Designing an antibody against a DUF503 domain-containing protein

The target was a DUF503 domain-containing protein from an Acidimicrobiia bacterium: MHVLAVVYDLHIPGCQSLKERRSVLRPVLSGVARRFSVSVAETGHNDLWQRAEVGVAVVSGQTSQCRTLADELDRYMWSIPEIEVVGSTAHWLNTDE

The starting antibody Fv, numbered sequentially along each chain, was: VH: QVQLVQSGAEVKKPGSSVKVSCKASGGSIINYYISWVRQAPGQGLEWMGWIALFFDSKNYAQKFQGRVIITADESSNTAYMELNSLKSEDTAVYYCAKSPVVSRENPPPENSHAFDIWGQGTMVTVSS VL: DIVLTQTPLSLPVSLGDQASISCRSSQSLVGSSGSNNLHWYLQKPGQSPKLLIYKGSNRFSGVPDRFSGSGSGTDFTLKISRVEAEDLGVYFCSQLSRSLTITFGAGTKLELK

This is the structural model for those sequences.
Amino acid sequence: MHVLAVVYDLHIPGCQSLKERRSVLRPVLSGVARRFSVSVAETGHNDLWQRAEVGVAVVSGQTSQCRTLADELDRYMWSIPEIEVVGSTAHWLNTDE
Amino acid sequence: QVQLVQSGAEVKKPGSSVKVSCKASGGSIINYYISWVRQAPGQGLEWMGWIALFFDSKNYAQKFQGRVIITADESSNTAYMELNSLKSEDTAVYYCAKSPVVSRENPPPENSHAFDIWGQGTMVTVSS
Amino acid sequence: DIVLTQTPLSLPVSLGDQASISCRSSQSLVGSSGSNNLHWYLQKPGQSPKLLIYKGSNRFSGVPDRFSGSGSGTDFTLKISRVEAEDLGVYFCSQLSRSLTITFGAGTKLELK
């Protein structure tokens, strides 16, 4: 079993309230969950208007499938006009070591 | 077997517009990124933009912003590229090319983000 | 935009030679997954480009094993172990950047001496 976790550090340009922040992030989270077979959640920067941390976990029996899905997820996240991906970090967990 | 078939060659005058079509068969266009790439005679490849219907998303190369319009129609399984305000330097072969969309409904292929199928090309000549 | 610099621009060979083509990126092409987002295409005269190598080192279906890709990050190499007549043409590298732009190298023409 292979798990790839990706943590996205996001900037929300021009956001002026926590309410506006939620209205941007909720569609991002639901959009990822609807389009990809992954687990997704907001994981940090919750009290900042223009920042968010979003974590995604993908599981597969093959590392190549995890990579392919994460590569597409990157492209999807980069395409969302209401946010800017400032950075991402990836972590692997493999159970057949 | 997926194929991309493009519309025929066109001769245009400077200042006019051209709209090239790219019809997919053997698969549904909603499952593809469709990019438009051009090649002037004796020159290299130049990317113009892409559209992905599944993501309701498109992007244009900065050089072509304001002049290019890329659209797609799922019901006809066809993508289109329209280039406005034509100049002689727009004389080129125009290709459409596809790469797979990866999604919950379309399992990840090994070759995502690469152009695995190309159209035959459409020659557009811009001359006075 | 990310610039891809191919060398050489022209590579004259005899049939049976080993050939090596370089593609250098102005920025790292490693994505979140660790994949190298660089691809290689061959365009034969009068034809559309065809995919050879994806994600740095993976041969596309039907591509002979005399083609191999290597490298990571910014420096990538395509090798042909024994050049055949059907391998002649122009080789392009390409990438997708975080700005969602796609760029190509200028091309390397593989031609007979």
């Amino acid at each position: 079993m292979h798990v790839l976790a990706v943590v996205y550090d996001l900037h929300i340009p021009g956001c002026q309230s926590l309410k506006e922040r939620r209205s941007v992030l909720r569609p991002v989270l639901s959009g990822v969950a609807r389009r990809f077979s992954v687990s997704v959640a907001e994981t940090g920067h919750n009290d900042l208007w223009q920042r968010a941390e979003v974590g995604v976990a993908v599981v597969s029996g093959q590392t190549s499938q995890c990579r392919t899905l994460a590569d597409e997820l990157d492209r999807y996240m980069w395409s969302i006009p209401e946010i800017e991906v400032v950075g991402s970090t990836a972590h692997w967990l493999n159970t057949d070591e | 077997q997926v194929q991309l078939v493009q519309s025929g060659a066109e001769v245009k005058k400077p200042g006019s517009s051209v709209k090239v079509s790219c019809k997919a068969s053997g698969g549904s266009i909603i499952n593809y990124y469709i990019s438009w790439v051009r090649q002037a005679p004796g020159q290299g490849l130049e990317w113009m933009g892409w559209i992905a219907l599944f993501f309701d998303s498109k992007n244009y190369a900065q050089k072509f912003q304001g002049r290019v319009i890329i659209t797609a129609d799922e019901s006809s399984n066809t993508a289109y590229m329209e280039l406005n305000s034509l100049k002689s330097e727009d004389t080129a072969v125009y290709y459409c090319a596809k790469s797979p969309v990866v999604s919950r409904e379309n399992p990840p292929p090994e070759n995502s983000h690469a152009f695995d199928i190309w159209g035959q090309g459409t020659m557009v000549t811009v001359s006075s | 935009d990310i610039v891809l610099t191919q060398t050489p621009l022209s590579l004259p060979v005899s049939l049976g030679d080993q050939a090596s083509i370089s593609c250098r990126s102005s920025q790292s092409l490693v994505g979140s997954s660790g994949s190298n987002n660089l691809h290689w295409y061959l365009q034969k005269p009068g034809q559309s480009p065809k995919l050879l190598i994806y994600k740095g080192s993976n041969r596309f279906s039907g591509v002979p094993d005399r083609f191999s890709g290597s490298g990571s990050g910014t420096d990538f190499t395509l090798k042909i172990s024994r050049v055949e007549a059907e391998d002649l043409g122009v080789y392009f590298c390409s990438q997708l950047s975080r700005s969602l732009t796609i760029t190509f190298g200028a091309g390397t023409k593989l031609e007979l001496k």

Nothing here was measured experimentally; all structures and binding effects are computational predictions.

The first candidate, heavy-chain Y33->Q + R104->T with light-chain S33->D, was a far poorer predicted binder than the starting reference. Heavy-chain Y33 had hydrogen-bonded to target E72, heavy-chain R104 to the target backbone around F36, and light-chain S33 to target D71. The candidate could not be placed reliably, though an aspartate beside acidic D71 would plausibly be repelled.

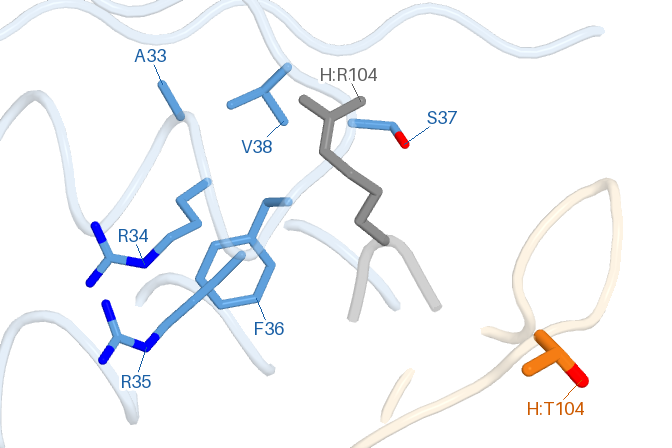
Heavy-chain R104->T overlaid on the reference pose, with the old side chain gray, the new one orange and target residues A33 to V38 blue. Dashes in these pictures mark polar contacts in a single prediction; the text follows the consensus of the predictions, so the two can differ.

Light-chain G31->T + S35->N also ranked far lower. In the reference, the glycine grazed target D74 and the serine hydrogen-bonded to target D71. Both replacements added bulk, but without a dependable model of the complex, the cause stayed unclear.

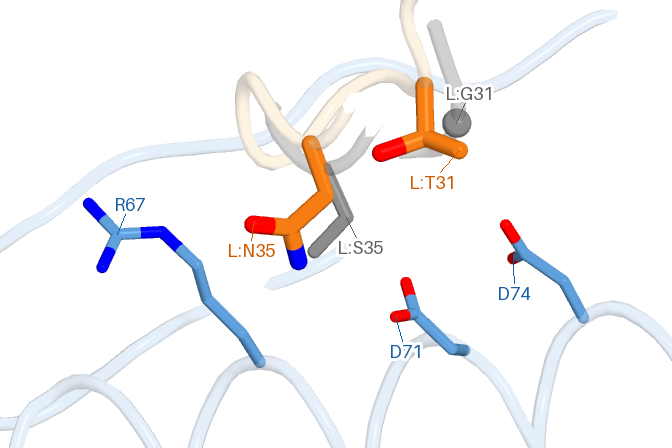
Light-chain G31->T + S35->N overlaid on the reference pose, near target R67, D71 and D74.

Heavy-chain V101->I + E110->D with light-chain S32->I was predicted to bind far better and became the reference. Light-chain position 32 traded hydrogen bonds to target D74 and S88 for packing against target V6, A70, D74, S88 and T89, suggesting that this partly nonpolar patch suited a hydrophobic side chain. Light-chain R98 also gained a salt bridge to target D74. The new heavy-chain residues only brushed the target, and a hydrogen bond to target S64 disappeared. The light-chain isoleucine offered the most visible explanation, but it was not tested alone.

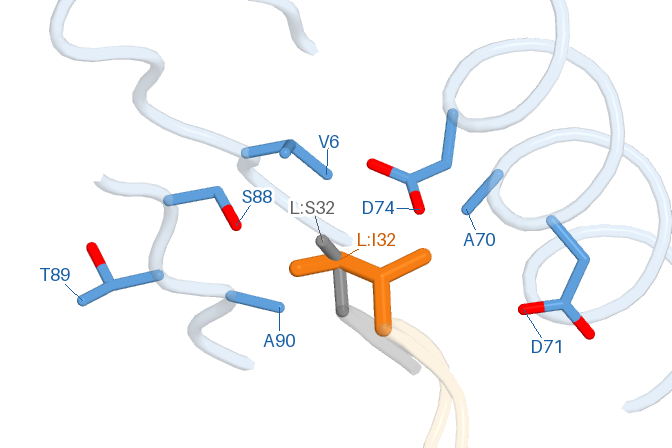
Light-chain S32->I among target V6, A70, D74, S88 and T89.

Next came heavy-chain P109->S with light-chain I32->S + S35->N + S99->R, which ranked lower. Back at serine, light-chain position 32 only skimmed the patch that isoleucine had covered, a likely cost. Light-chain N35 kept the hydrogen bond to target D71 and added packing against target R67, while the other two positions made little or no contact before or after.

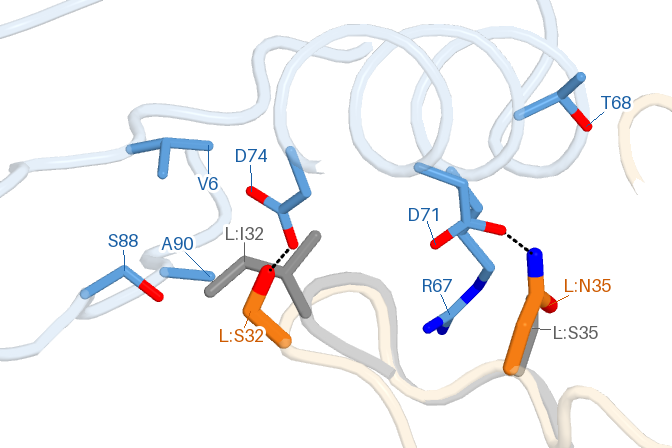
Light-chain I32->S + S35->N beside target V6, R67, D71, D74 and S88.

Combining heavy-chain S57->D + S112->T + H113->K with light-chain G31->R was predicted to diminish binding sharply. Of the four original residues, only heavy-chain H113 had made substantial contact, resting against target D71 and R75. A lysine there may have put unwelcome positive charge near that arginine, but no trustworthy pose emerged to check the idea.

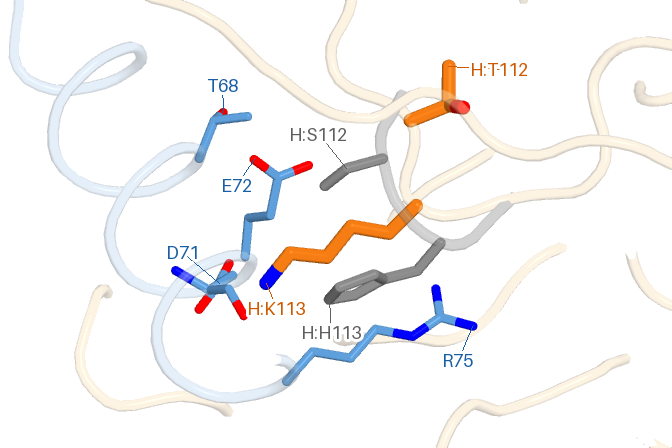
Heavy-chain S112->T + H113->K overlaid on the reference pose, with target T68, D71, E72 and R75.

Heavy-chain W50->F + P109->S with light-chain I32->V + L96->F gave a better predicted binder, and all four mutations were carried forward. The smaller valine still packed against target V6, A70 and D74, and its backbone hydrogen-bonded to target D71. Light-chain F96 kept the packing against target R75 and added a backbone hydrogen bond to it, while heavy-chain H113 also gained a bond to that arginine. The two mutated heavy-chain positions had little or no contact. The extra hydrogen bonds may have helped, though no single mutation could be credited.

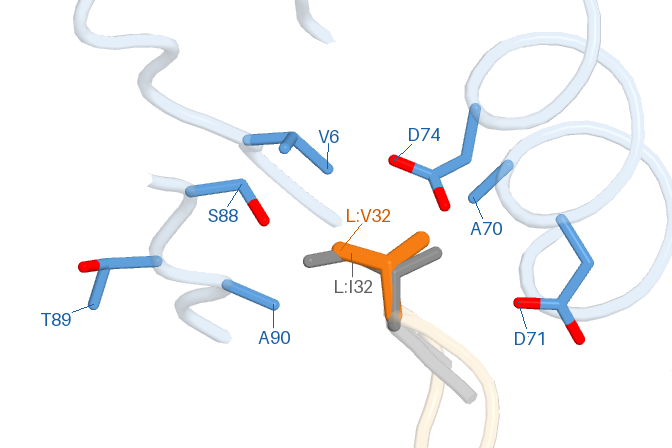
Light-chain I32->V with target V6, A70, D71 and D74.

With light-chain V32->M + F96->W, the antibody was predicted to bind worse. Methionine reached further, to target Y8 and A90, but light-chain positions 32 and 33 both lost their backbone hydrogen bonds to target D71. Tryptophan kept the phenylalanine's contacts with target R75, while light-chain L100 lost its packing there. New hydrogen bonds elsewhere apparently did not compensate.

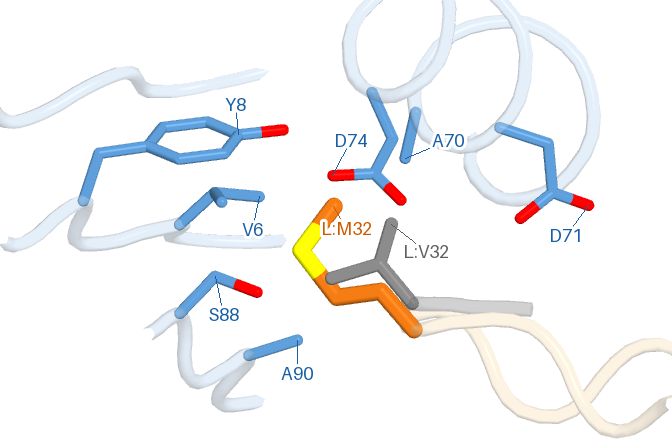
Light-chain V32->M near target V6, Y8, A70, D74 and A90.

Heavy-chain V102->E with light-chain G31->R + S35->G + R98->Q ranked far below the reference. Heavy-chain V102 had nestled against target L69 and E72, an awkward setting for a negative charge. Glutamine, being neutral, could not reproduce the salt bridge from light-chain R98 to target D74. Both explanations were inferences from the old contacts, since the new arrangement was uncertain.

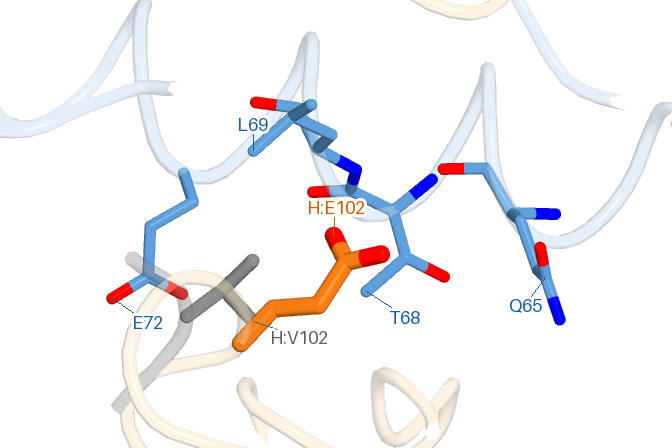
Heavy-chain V102->E with target Q65, T68, L69 and E72.

The candidate carrying heavy-chain R104->N + P108->I + H113->F and light-chain V32->I was a poorer predicted binder. Phenylalanine preserved the histidine's packing but lacked its hydrogen bonds to target E72 and R75, one possible cost. Heavy-chain N104 still bonded to the target backbone, heavy-chain I108 added contact with target L69, and light-chain I32 matched the valine's contacts. More packing partners did not translate into a higher rank.

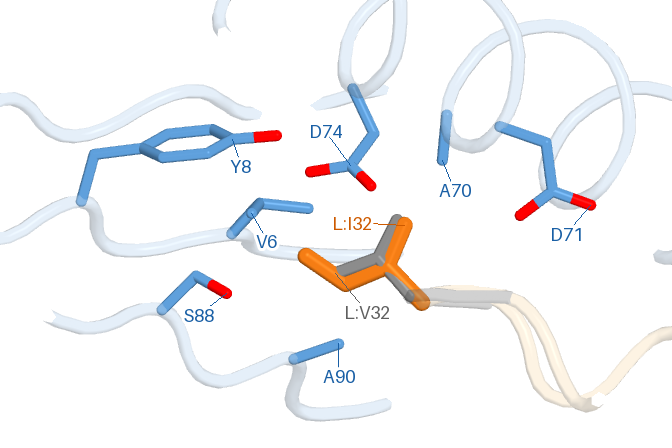
Light-chain V32->I beside target V6, A70, D71 and D74.

Heavy-chain V102->W + R104->E with light-chain K55->N + R98->W was predicted to bind far worse. It removed three positive side chains, which had bonded to the target backbone around F36, to target T68 and to target D74, respectively. It also put a bulky ring where valine had fitted against target L69 and E72. Charge or crowding could have been responsible, but the complex was too uncertain to tell.

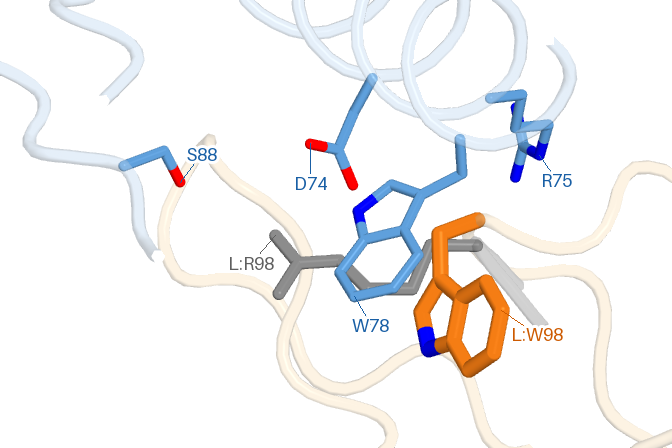
Light-chain R98->W near target D74, R75, W78 and S88.

Pairing heavy-chain F54->Q with light-chain L100->F produced a much poorer predicted binder. Glutamine lost the ring's packing against target R35, and light-chain F100 kept contact with target R75 but not S79. The neighboring heavy-chain F55 also came away from target E72 and Y76, suggesting that the loosening spread beyond the mutated sites.

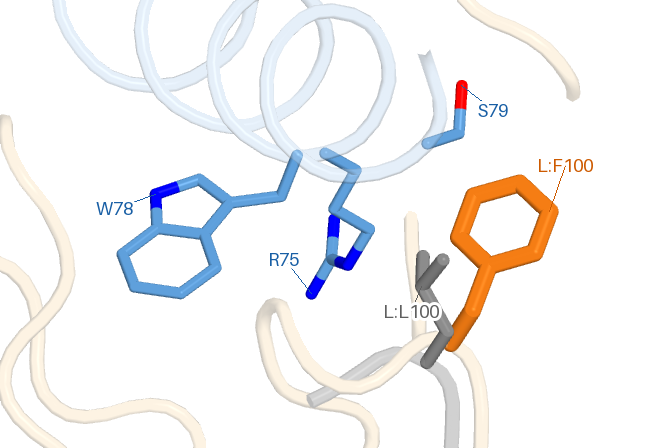
Light-chain L100->F with target R75, W78 and S79.

Heavy-chain Y33->S with light-chain S33->K + R98->M ranked far lower too. The tyrosine had hydrogen-bonded to target E72, the serine to target R67 and D71, and the arginine had paired with target D74. No reliable pose was found, but disturbing contacts with three acidic residues at once was a plausible cause.

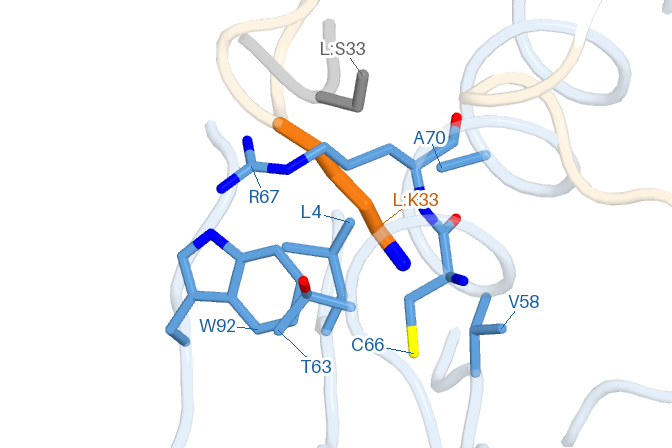
Light-chain S33->K overlaid on the reference pose, near target L4, C66, R67, A70 and W92.

Heavy-chain F55->L + S103->T with light-chain F96->W + L100->R ranked about the same, so the reference stayed. Leucine gave up packing against target R35, F36 and E72, but kept target Y76 and made a backbone hydrogen bond to R35. Light-chain R100 exchanged contacts with target R75 and S79 for packing against target P81 and bonds to the target backbone at I80 and I83. The threonine stayed peripheral and the tryptophan still lay against target R75. Gains and losses may have cancelled.

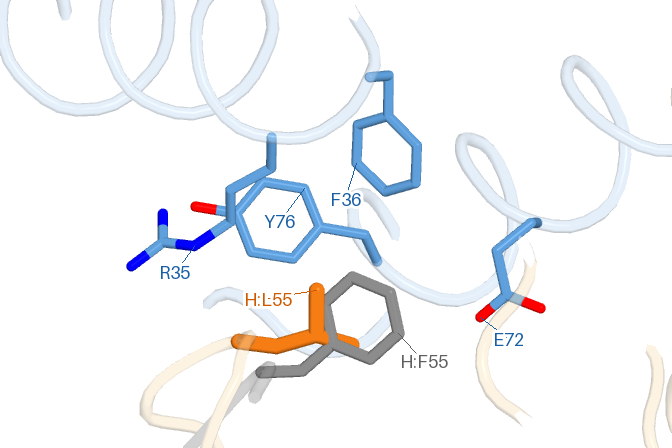
Heavy-chain F55->L among target R35, F36, E72 and Y76.

Heavy-chain F54->E with light-chain G31->K was predicted to diminish binding greatly. The charges looked complementary, since the phenylalanine had lain against target R35 and the glycine near target D71. Yet no convincing complex was modelled. As with the earlier glutamine at heavy-chain position 54, losing the aromatic surface against the arginine may have mattered.

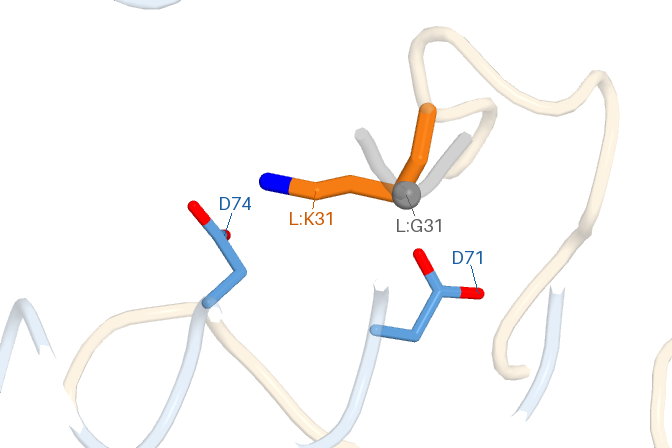
Light-chain G31->K overlaid on the reference pose, beside target D71 and D74.

Light-chain G31->T + F96->L was predicted to boost binding and became the reference. Where glycine had only grazed target D71, threonine packed against it and hydrogen-bonded to it. The restored leucine still touched target R75, though without the backbone bond. Heavy-chain Y33 gained packing against R75 as heavy-chain H113 let go of it, and light-chain L100 picked up target W78, while light-chain V32 lost its backbone bond to D71. The same threonine had ranked far lower alongside light-chain S35->N in the starting antibody, so its companions evidently mattered.

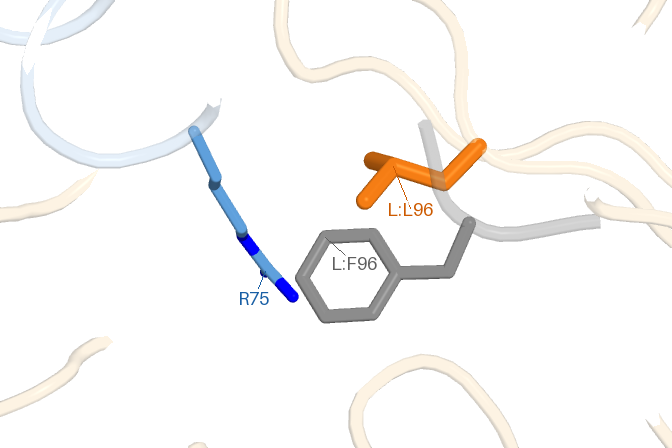
Light-chain F96->L next to target R75.

That candidate was the best overall and ranked far higher than the start, with a confidently predicted interface. It carried heavy-chain W50->F + V101->I + P109->S + E110->D and light-chain G31->T + S32->V: VH: QVQLVQSGAEVKKPGSSVKVSCKASGGSIINYYISWVRQAPGQGLEWMGFIALFFDSKNYAQKFQGRVIITADESSNTAYMELNSLKSEDTAVYYCAKSPIVSRENPPSDNSHAFDIWGQGTMVTVSS VL: DIVLTQTPLSLPVSLGDQASISCRSSQSLVTVSGSNNLHWYLQKPGQSPKLLIYKGSNRFSGVPDRFSGSGSGTDFTLKISRVEAEDLGVYFCSQLSRSLTITFGAGTKLELK

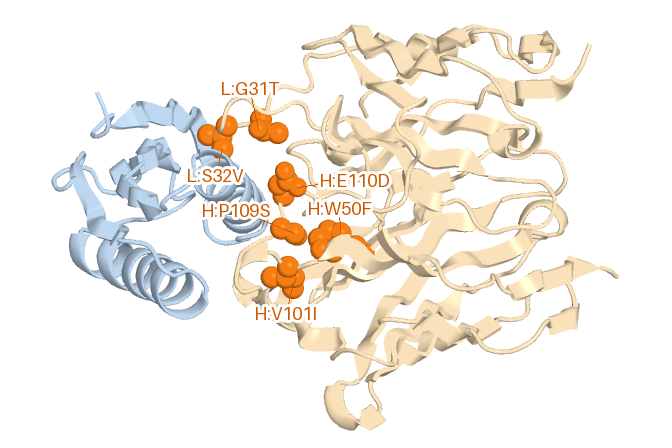
The final complex, with the target pale blue, the antibody pale orange and side chains that differ from the start as orange spheres.

Overall, the predictions favored a binder that followed the target's helical face from R67 to S79. They favored small hydroxyl side chains at light-chain positions 31 and 33 for hydrogen bonding to target D71, and arginine at light-chain position 98 for target D74 and W78. At light-chain position 32, beside target V6, the improved candidates carried compact, branched valine or isoleucine, while those introducing serine or methionine ranked lower. Packing came from heavy-chain F54 and F55 around target R35, heavy-chain V102 against target L69 and E72, heavy-chain H113 against target D71, and heavy-chain Y33 with light-chain L96 and L100 around target R75.

The predictions disfavored candidates that removed the rings at heavy-chain positions 33 or 54, replaced light-chain R98 or heavy-chain H113, put long positive side chains at light-chain positions 31 or 33, or made heavy-chain position 102 bulky or acidic. Those replacing heavy-chain R104 also ranked lower, although it was not among the final design's main contacts. Because every candidate changed several residues, these preferences are inferences from combinations of mutations.